The target is regulatory protein RecX from Bacteroidia, possibly a single domain of it.

Target sequence: MNEARDRALRKAKNLCAKSEKCAKDIKEKLRQWEIPIEFYEEIIEALYAGKFLDDLRYAESYVHDKIYLSKWGKQKVAFSLRSKDIADVTIQQALQEIDSERYEKGLLELLQKKEKSVKAKSVYEKKAKLIRFGVSRGFSMSEIDKILNEIV

Starting minibinder: QNFAGYSPQEQLFLFFLAQNPDIKTPEEAIQRYVDYLKATAAEDEDDEDGDDEFIEEIALPLTDFAIELFSDEQNYEAVIREFEERLRQ

Structure prediction before any mutation:
Amino acid sequence: MNEARDRALRKAKNLCAKSEKCAKDIKEKLRQWEIPIEFYEEIIEALYAGKFLDDLRYAESYVHDKIYLSKWGKQKVAFSLRSKDIADVTIQQALQEIDSERYEKGLLELLQKKEKSVKAKSVYEKKAKLIRFGVSRGFSMSEIDKILNEIV
Amino acid sequence: QNFAGYSPQEQLFLFFLAQNPDIKTPEEAIQRYVDYLKATAAEDEDDEDGDDEFIEEIALPLTDFAIELFSDEQNYEAVIREFEERLRQ
Repeated sequence: MNEARDRALRKAKNLCAKSEKCAKDIKEKLRQWEIPIEFYEEIIEALYAGKFLDDLRYAESYVHDKIYLSKWGKQKVAFSLRSKDIADVTIQQALQEIDSERYEKGLLELLQKKEKSVKAKSVYEKKAKLIRFGVSRGFSMSEIDKILNEIV
Repeated sequence: QNFAGYSPQEQLFLFFLAQNPDIKTPEEAIQRYVDYLKATAAEDEDDEDGDDEFIEEIALPLTDFAIELFSDEQNYEAVIREFEERLRQ
């Protein structure tokens, strides 16, 4: 019978109700719950059919959190979503919803805060350290360069 | 000022090389660039993980670029000089 599948499906629905999930999140839970792998596909399909999983909705929520709250750059967000097996087209759709002014303001505030703590002997060294910091958080060189011109 | 012809990752890499003229081989360049990026991530970011993997992913496509760049000393010097000048503006 498939009582274990039905119980796993109910538990997975509850997880999805608490916060957005991607299929990879659910598969990891199924593994932890020791659910036989032959049930994974049908559990995941049922979750999509019931709209408990939705990759665009997940990506939109993830993008919102990481861009606006965690202050990540788009490159890092895209990398992270790809590692979660979200399709590139879905990632780009979610990223297109970002308010560019809010994104740029967030980067500006982030670099201004970093500038206060960076130790540098010259303007060039300071600029280099700010660029390094911005890139490590996933911002592109063009995005950083645009904002640095406003700080100078 | 956009650097036409270079991806954002290539631009940062060239910026890094301009600050480190002692680097002489593409292998050293890639390794030190990865270390350079990881150092800043460890300093300020959270805890979370994932940063090392992201940093290495950024650097992966640069391997062929670095090999080509270091294969011609005149080209290397011309490109690096261009980036040094932009840093001073």

Every structure and binding effect described here is a prediction, and nothing has been measured.

## Candidate 1

What happens when the starting binder takes on Leu12Thr, Phe15Trp, Gln19His and Leu37Gly?

Prediction: Computed binding goes down, and the starting design remains the running best. Binder Leu12 originally rests against target Val135, but the variant cannot be placed reliably. Threonine offers less hydrophobic surface, and glycine may loosen helix 2, though neither effect is isolated.

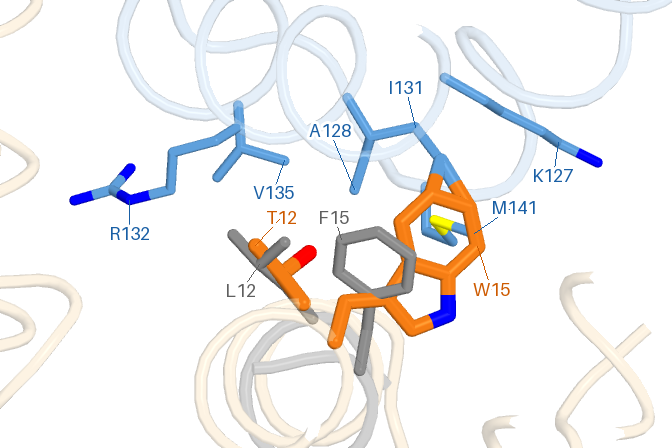
Leu12Thr and Phe15Trp, with old side chains in gray, new ones in orange, and target residues including Ile131 and Val135 in blue. Here and below, any dashes link polar atoms that lie close in one sampled model; the description keeps to bonds found in a majority of the models.

## Candidate 2

Do Gln1Ser, Tyr36Glu, Glu57Gln and Leu87Ala make a difference?

Prediction: Predicted affinity is about the same, so the swaps are dropped. Glutamate only grazes target Arg132, where the tyrosine sat snugly. The binder shifts, and helix 1 trades contacts with target Gln75, Val135 and Met141 for Tyr124, Glu125 and Ala128. Gains and losses may cancel.

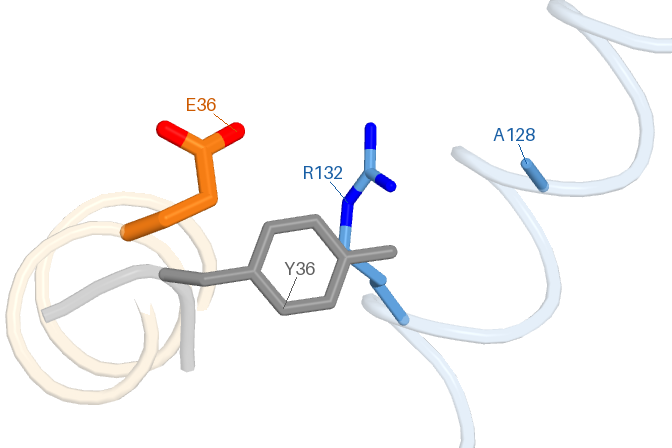
Tyr36Glu beside target Ala128 and Arg132.

## Candidate 3

How does the binder fare with Tyr36Arg, Ala41Lys, Phe54Leu and Leu87Met?

Prediction: This set is expected to hurt and is discarded. No dependable bound structure emerges, leaving only the old contacts as clues. Binder Phe54 lies against target Gln75, Lys76, Phe79 and Gly138, a site leucine may fill less well. Tyr36Arg could also bring charge repulsion with target Arg132.

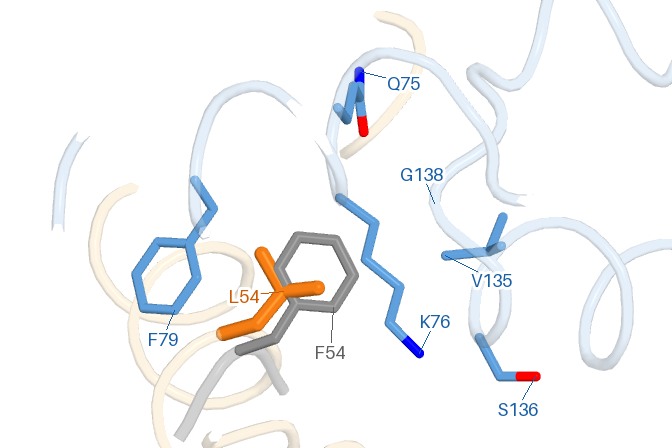
Phe54Leu among target Gln75, Lys76, Phe79 and Gly138.

## Candidate 4

What about Glu45Gln, Phe54Ile, Glu57Leu and Leu87Val?

Prediction: They are predicted to destabilize the complex, and the running best stands. Binder Phe54 and Glu57 both touch target Phe79 beforehand, while the variant's placement is uncertain. A second setback without the Phe54 ring suggests that it matters, although other swaps accompany its loss both times.

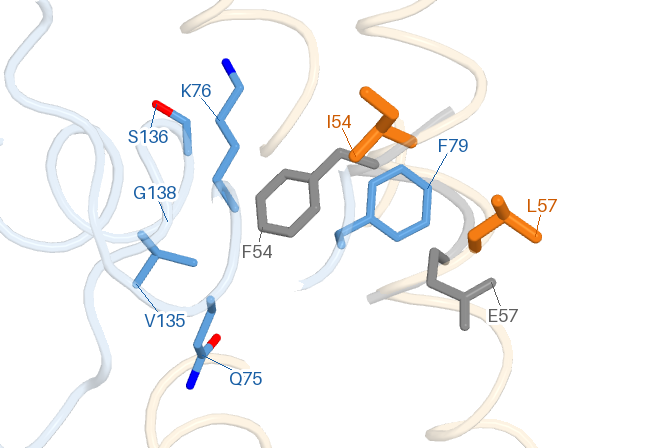
Phe54Ile and Glu57Leu, overlaid on the earlier design's pose, near target Lys76 and Phe79.

## Candidate 5

Where do Leu12Gln, Phe15Gln and Glu45Asp lead?

Prediction: Predicted affinity decreases, so none is kept. Of the three original residues, only Leu12 has a steady partner, target Val135. The variant's contacts are unresolved, but two polar glutamines plausibly weaken the hydrophobic face of helix 1.

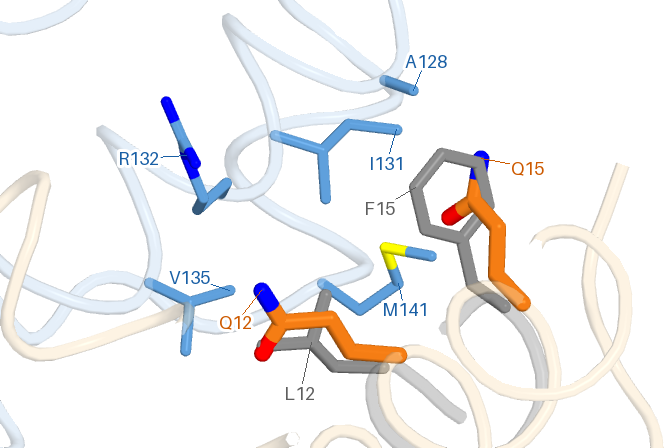
Leu12Gln and Phe15Gln near target Ala128, Ile131 and Val135.

## Candidate 6

How do Leu37Ile, Glu57Gln, Leu87Lys and Arg88Glu affect the complex?

Prediction: Computed binding holds roughly steady, and the starting design stays. Binder Ile37 settles against target Arg132 and Ser136, and binder Lys87 picks up target Tyr124 as position 88 lets go. Lost hydrogen bonds to target Gln75 and Arg132 may offset the added packing.

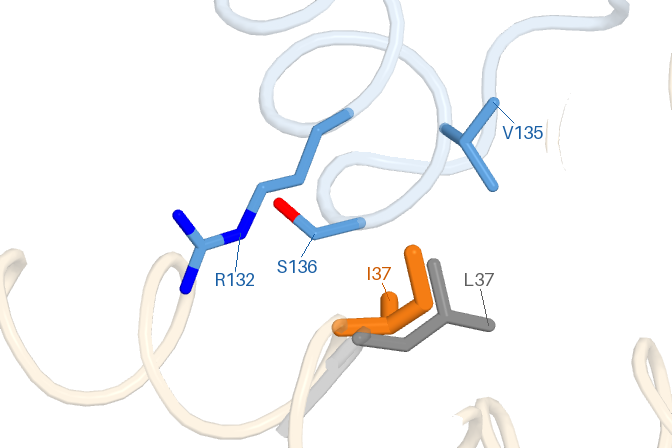
Leu37Ile beside target Arg132, Val135 and Ser136.

## Candidate 7

What comes of combining Tyr36Glu, Thr40Tyr and Glu53Ala?

Prediction: Predicted affinity increases greatly, making this the running best. On helix 2, binder Tyr40 gives up threonine's hydrogen bond to target Arg132, but still lies against Arg132 and Phe133 and now reaches Lys114. An aromatic ring suits such a surface of long side chains and another ring. Binder Glu36 forms a salt bridge with target Arg132, while binder Ala53 keeps its position's contact with target Phe79.

The binder also shifts, shedding some helix 1 contacts and bringing its Phe16, Gln19 and Tyr33 onto target Arg132. Tyr36Glu makes no such bridge in candidate 2, so its role probably depends on the accompanying swaps.

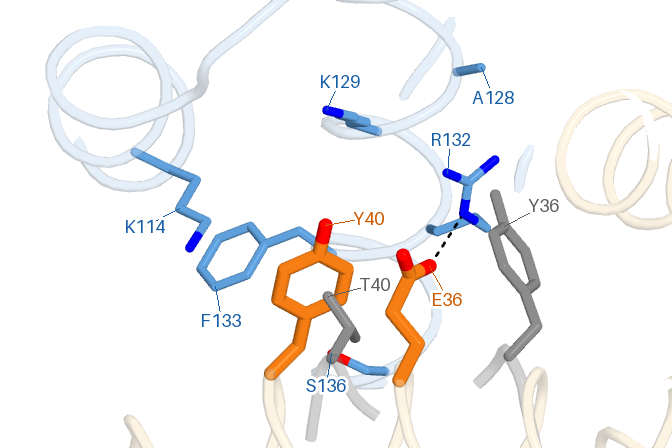
Thr40Tyr and Tyr36Glu with target Lys114, Arg132 and Phe133.

## Candidate 8

How does this running best respond to Gln9Glu, Gln19Tyr and Leu37Arg?

Prediction: Computed binding goes down sharply, and the swaps are set aside. Beforehand, binder Gln19 hydrogen-bonds to target Arg132, and binder Leu37 leans on target Arg132 and Ser136. The variant has no trustworthy placement, but extra bulk and positive charge could both disturb the cluster around that arginine.

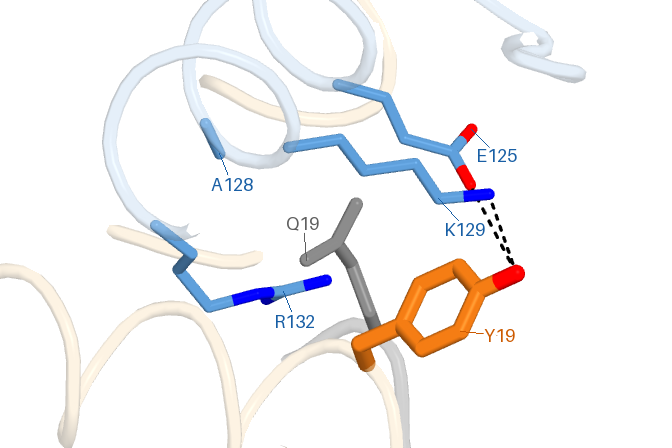
Gln19Tyr near target Glu125, Lys129 and Arg132.

## Candidate 9

What if the swaps are Gln1Ser, Gln9Glu, Gln19Glu and Gly50Ile?

Prediction: Together they are expected to help, and all four join the running best. Binder Glu19 replaces a hydrogen bond to target Arg132 with a salt bridge, despite sitting near the like-charged target Glu125. On helix 3, where glycine hardly reached target Phe79, isoleucine meets Trp72, Phe79 and Ser80.

Either change could explain the gain. The others look quieter: binder Ser1 has no lasting partner, and Glu9 touches target Met141 just as glutamine did.

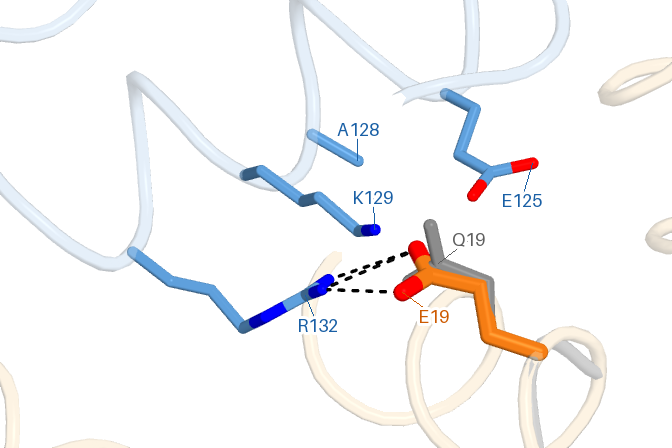
Gln19Glu with target Glu125, Ala128 and Arg132.

## Candidate 10

What is the effect of Leu12Phe, Phe16Lys, Tyr40Trp and Leu87Glu?

Prediction: The combination is predicted to destabilize the complex severely and is dropped. In the running best, binder Leu12 nestles among target Ala128, Ile131, Arg132 and Met141, and binder Phe16 and Tyr40 both touch that arginine. Larger rings may crowd these sites and lysine may repel the arginine, but there is no reliable variant structure to check against.

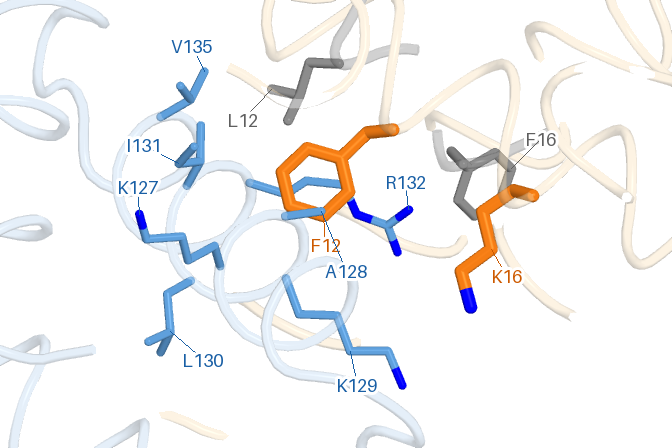
Leu12Phe and Phe16Lys near target Ala128, Ile131 and Arg132.

## Candidate 11

How do Pro8Asp, Leu12Lys, Phe16Met and Glu43Arg play out?

Prediction: Predicted affinity decreases steeply, leaving the running best unchanged. The binder moves, and its Lys12 touches target Val135 in place of leucine's pocket. Binder Met16 only brushes target Arg132, and Glu43Arg erases a salt bridge to target Lys114. New contacts with target Lys129 and Arg137 apparently cannot compensate.

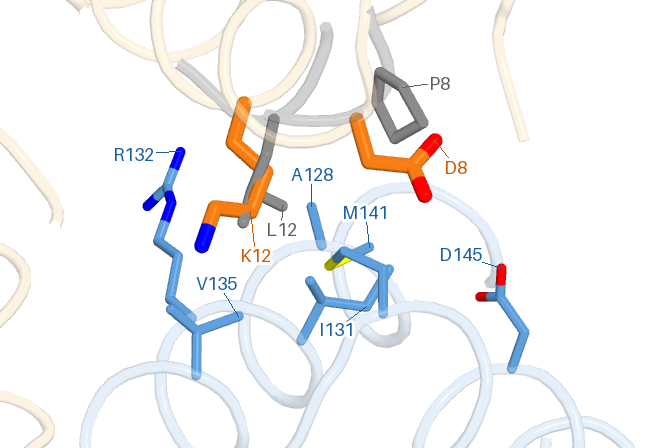
Leu12Lys and Pro8Asp with target Ile131, Val135 and Met141.

## Candidate 12

What do Asn2Glu, Asp44Met, Asp51Ser and Asp52Lys bring?

Prediction: Computed binding goes up, and this becomes the running best. Asp44Met gives up a salt bridge to target Arg137 but lays a flexible, nonpolar chain against both Arg137 and Phe133. Asp51Ser exchanges a salt bridge to target Lys76 for a hydrogen bond, while binder positions 2 and 52 have no steady partners.

The methionine's packing may contribute. However, binder Glu48 and Ile55 also lose interactions, so the contacts do not fully explain the gain.

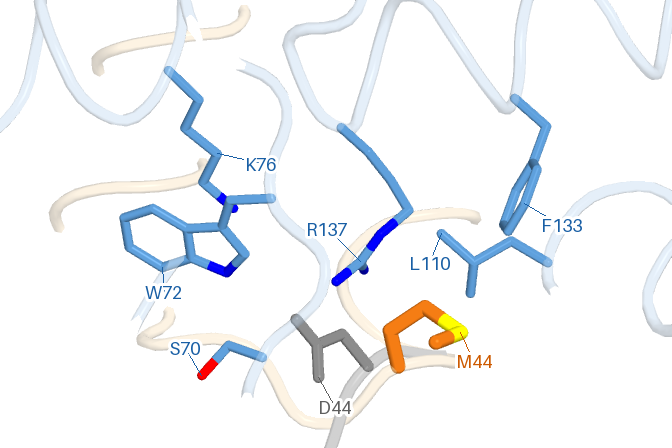
Asp44Met near target Leu110, Phe133 and Arg137.

## Candidate 13

Do Tyr33Lys, Tyr40Met and Leu87Ile change the picture?

Prediction: They are expected to hurt badly and are not carried forward. Binder Lys33 loses tyrosine's contact with target Arg132, and binder Met40 retains target Phe133 but releases Lys114 and Arg132. Position 87 keeps its contacts, which points to the missing rings as the likelier cause.

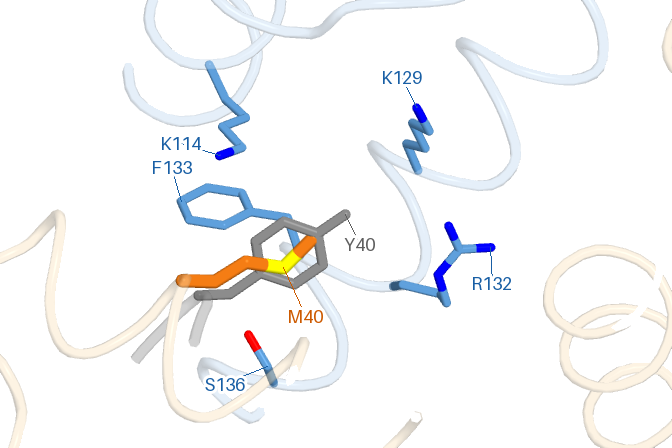
Tyr40Met with target Lys114, Arg132 and Phe133.

## Candidate 14

What follows from Met44Trp, Asp46Gln, Glu57Phe and Leu87Asn?

Prediction: Computed binding goes down, so the running best holds. Tryptophan extends to target Leu110 and Lys113, but Asp46Gln costs a binder loop its hydrogen bond to target Trp72 and its salt bridges to Lys76 and Arg137. Leu87Asn also loses touch with target Glu125. These losses seem to outweigh the broader packing.

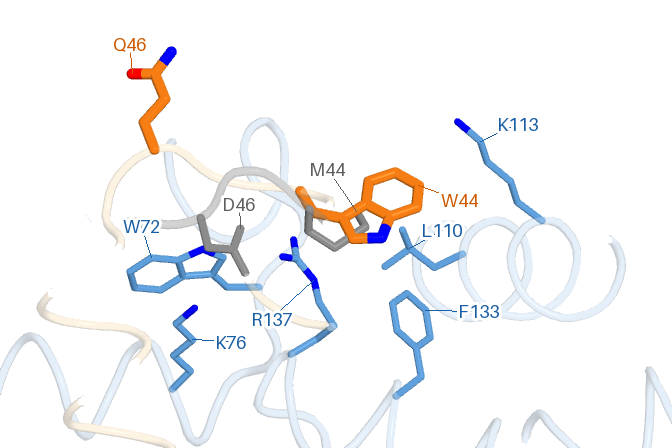
Met44Trp and Asp46Gln among target Trp72, Lys76, Phe133 and Arg137.

## Candidate 15

How does the binder do with Leu12Gln, Asp46Glu, Ile50Asn and Ile55Tyr?

Prediction: Predicted affinity decreases by a wide margin, and the swaps are rejected. Binder Gln12 hydrogen-bonds to the backbone of target Ala128 but keeps only Ile131 as a packing partner. Asp46Glu loses the loop's interactions despite preserving charge, and Ile50Asn leaves target Trp72, Phe79 and Ser80. Binder Tyr55 adds hydrogen bonds to target Lys76 and Ser136, apparently too little in return.

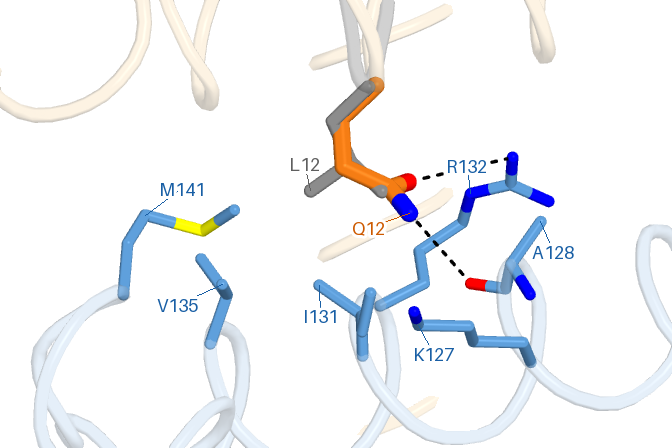
Leu12Gln with target Ala128, Ile131, Arg132 and Met141.

## What RecX wants from a binder

Candidate 12 is the best overall, combining its own swaps with those of candidates 7 and 9. Its predicted binding is far stronger than the starting design's, and its interface is modelled with confidence.

Final sequence: SEFAGYSPEEQLFLFFLAENPDIKTPEEAIQRYVDELKAYAAEMEDDEDISKAFIEEIALPLTDFAIELFSDEQNYEAVIREFEERLRQ

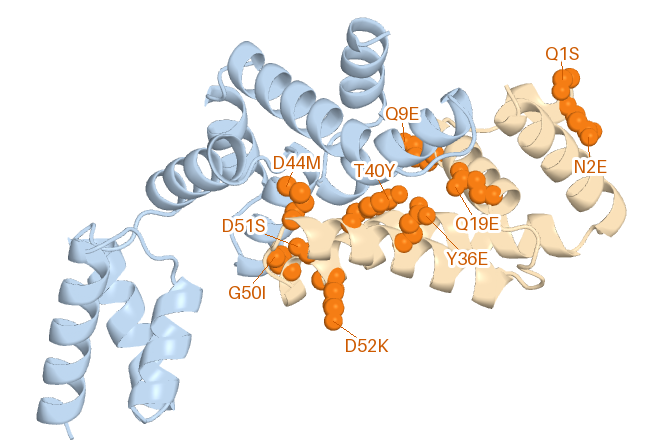
The final complex, with the target pale blue, the binder pale orange, and side chains that differ from the start as orange spheres.

Because the swaps come in groups, preferences at single positions are inferences. The predictions favor surrounding target Arg132 with rings and acids: binder Phe16, Tyr33 and Tyr40 provide packing alongside Leu37, while Glu19 and Glu36 supply salt bridges. They also favor binder Glu43 opposite target Lys114, and the short acid Asp46 in the binder's loop, pairing with target Lys76 and Arg137.

Nonpolar contacts carry much of the rest. The favored binder has leucine at position 12 against target Ile131 and Met141, methionine at 44 against target Phe133, and isoleucine at 50 and phenylalanine at 54 around target Phe79.

The predictions argue against polar or bulkier replacements for binder Leu12, positive charges facing target Arg132 or Lys114, removing the rings at binder positions 16, 33, 40 and 54, and lengthening binder Asp46, even when its charge is kept.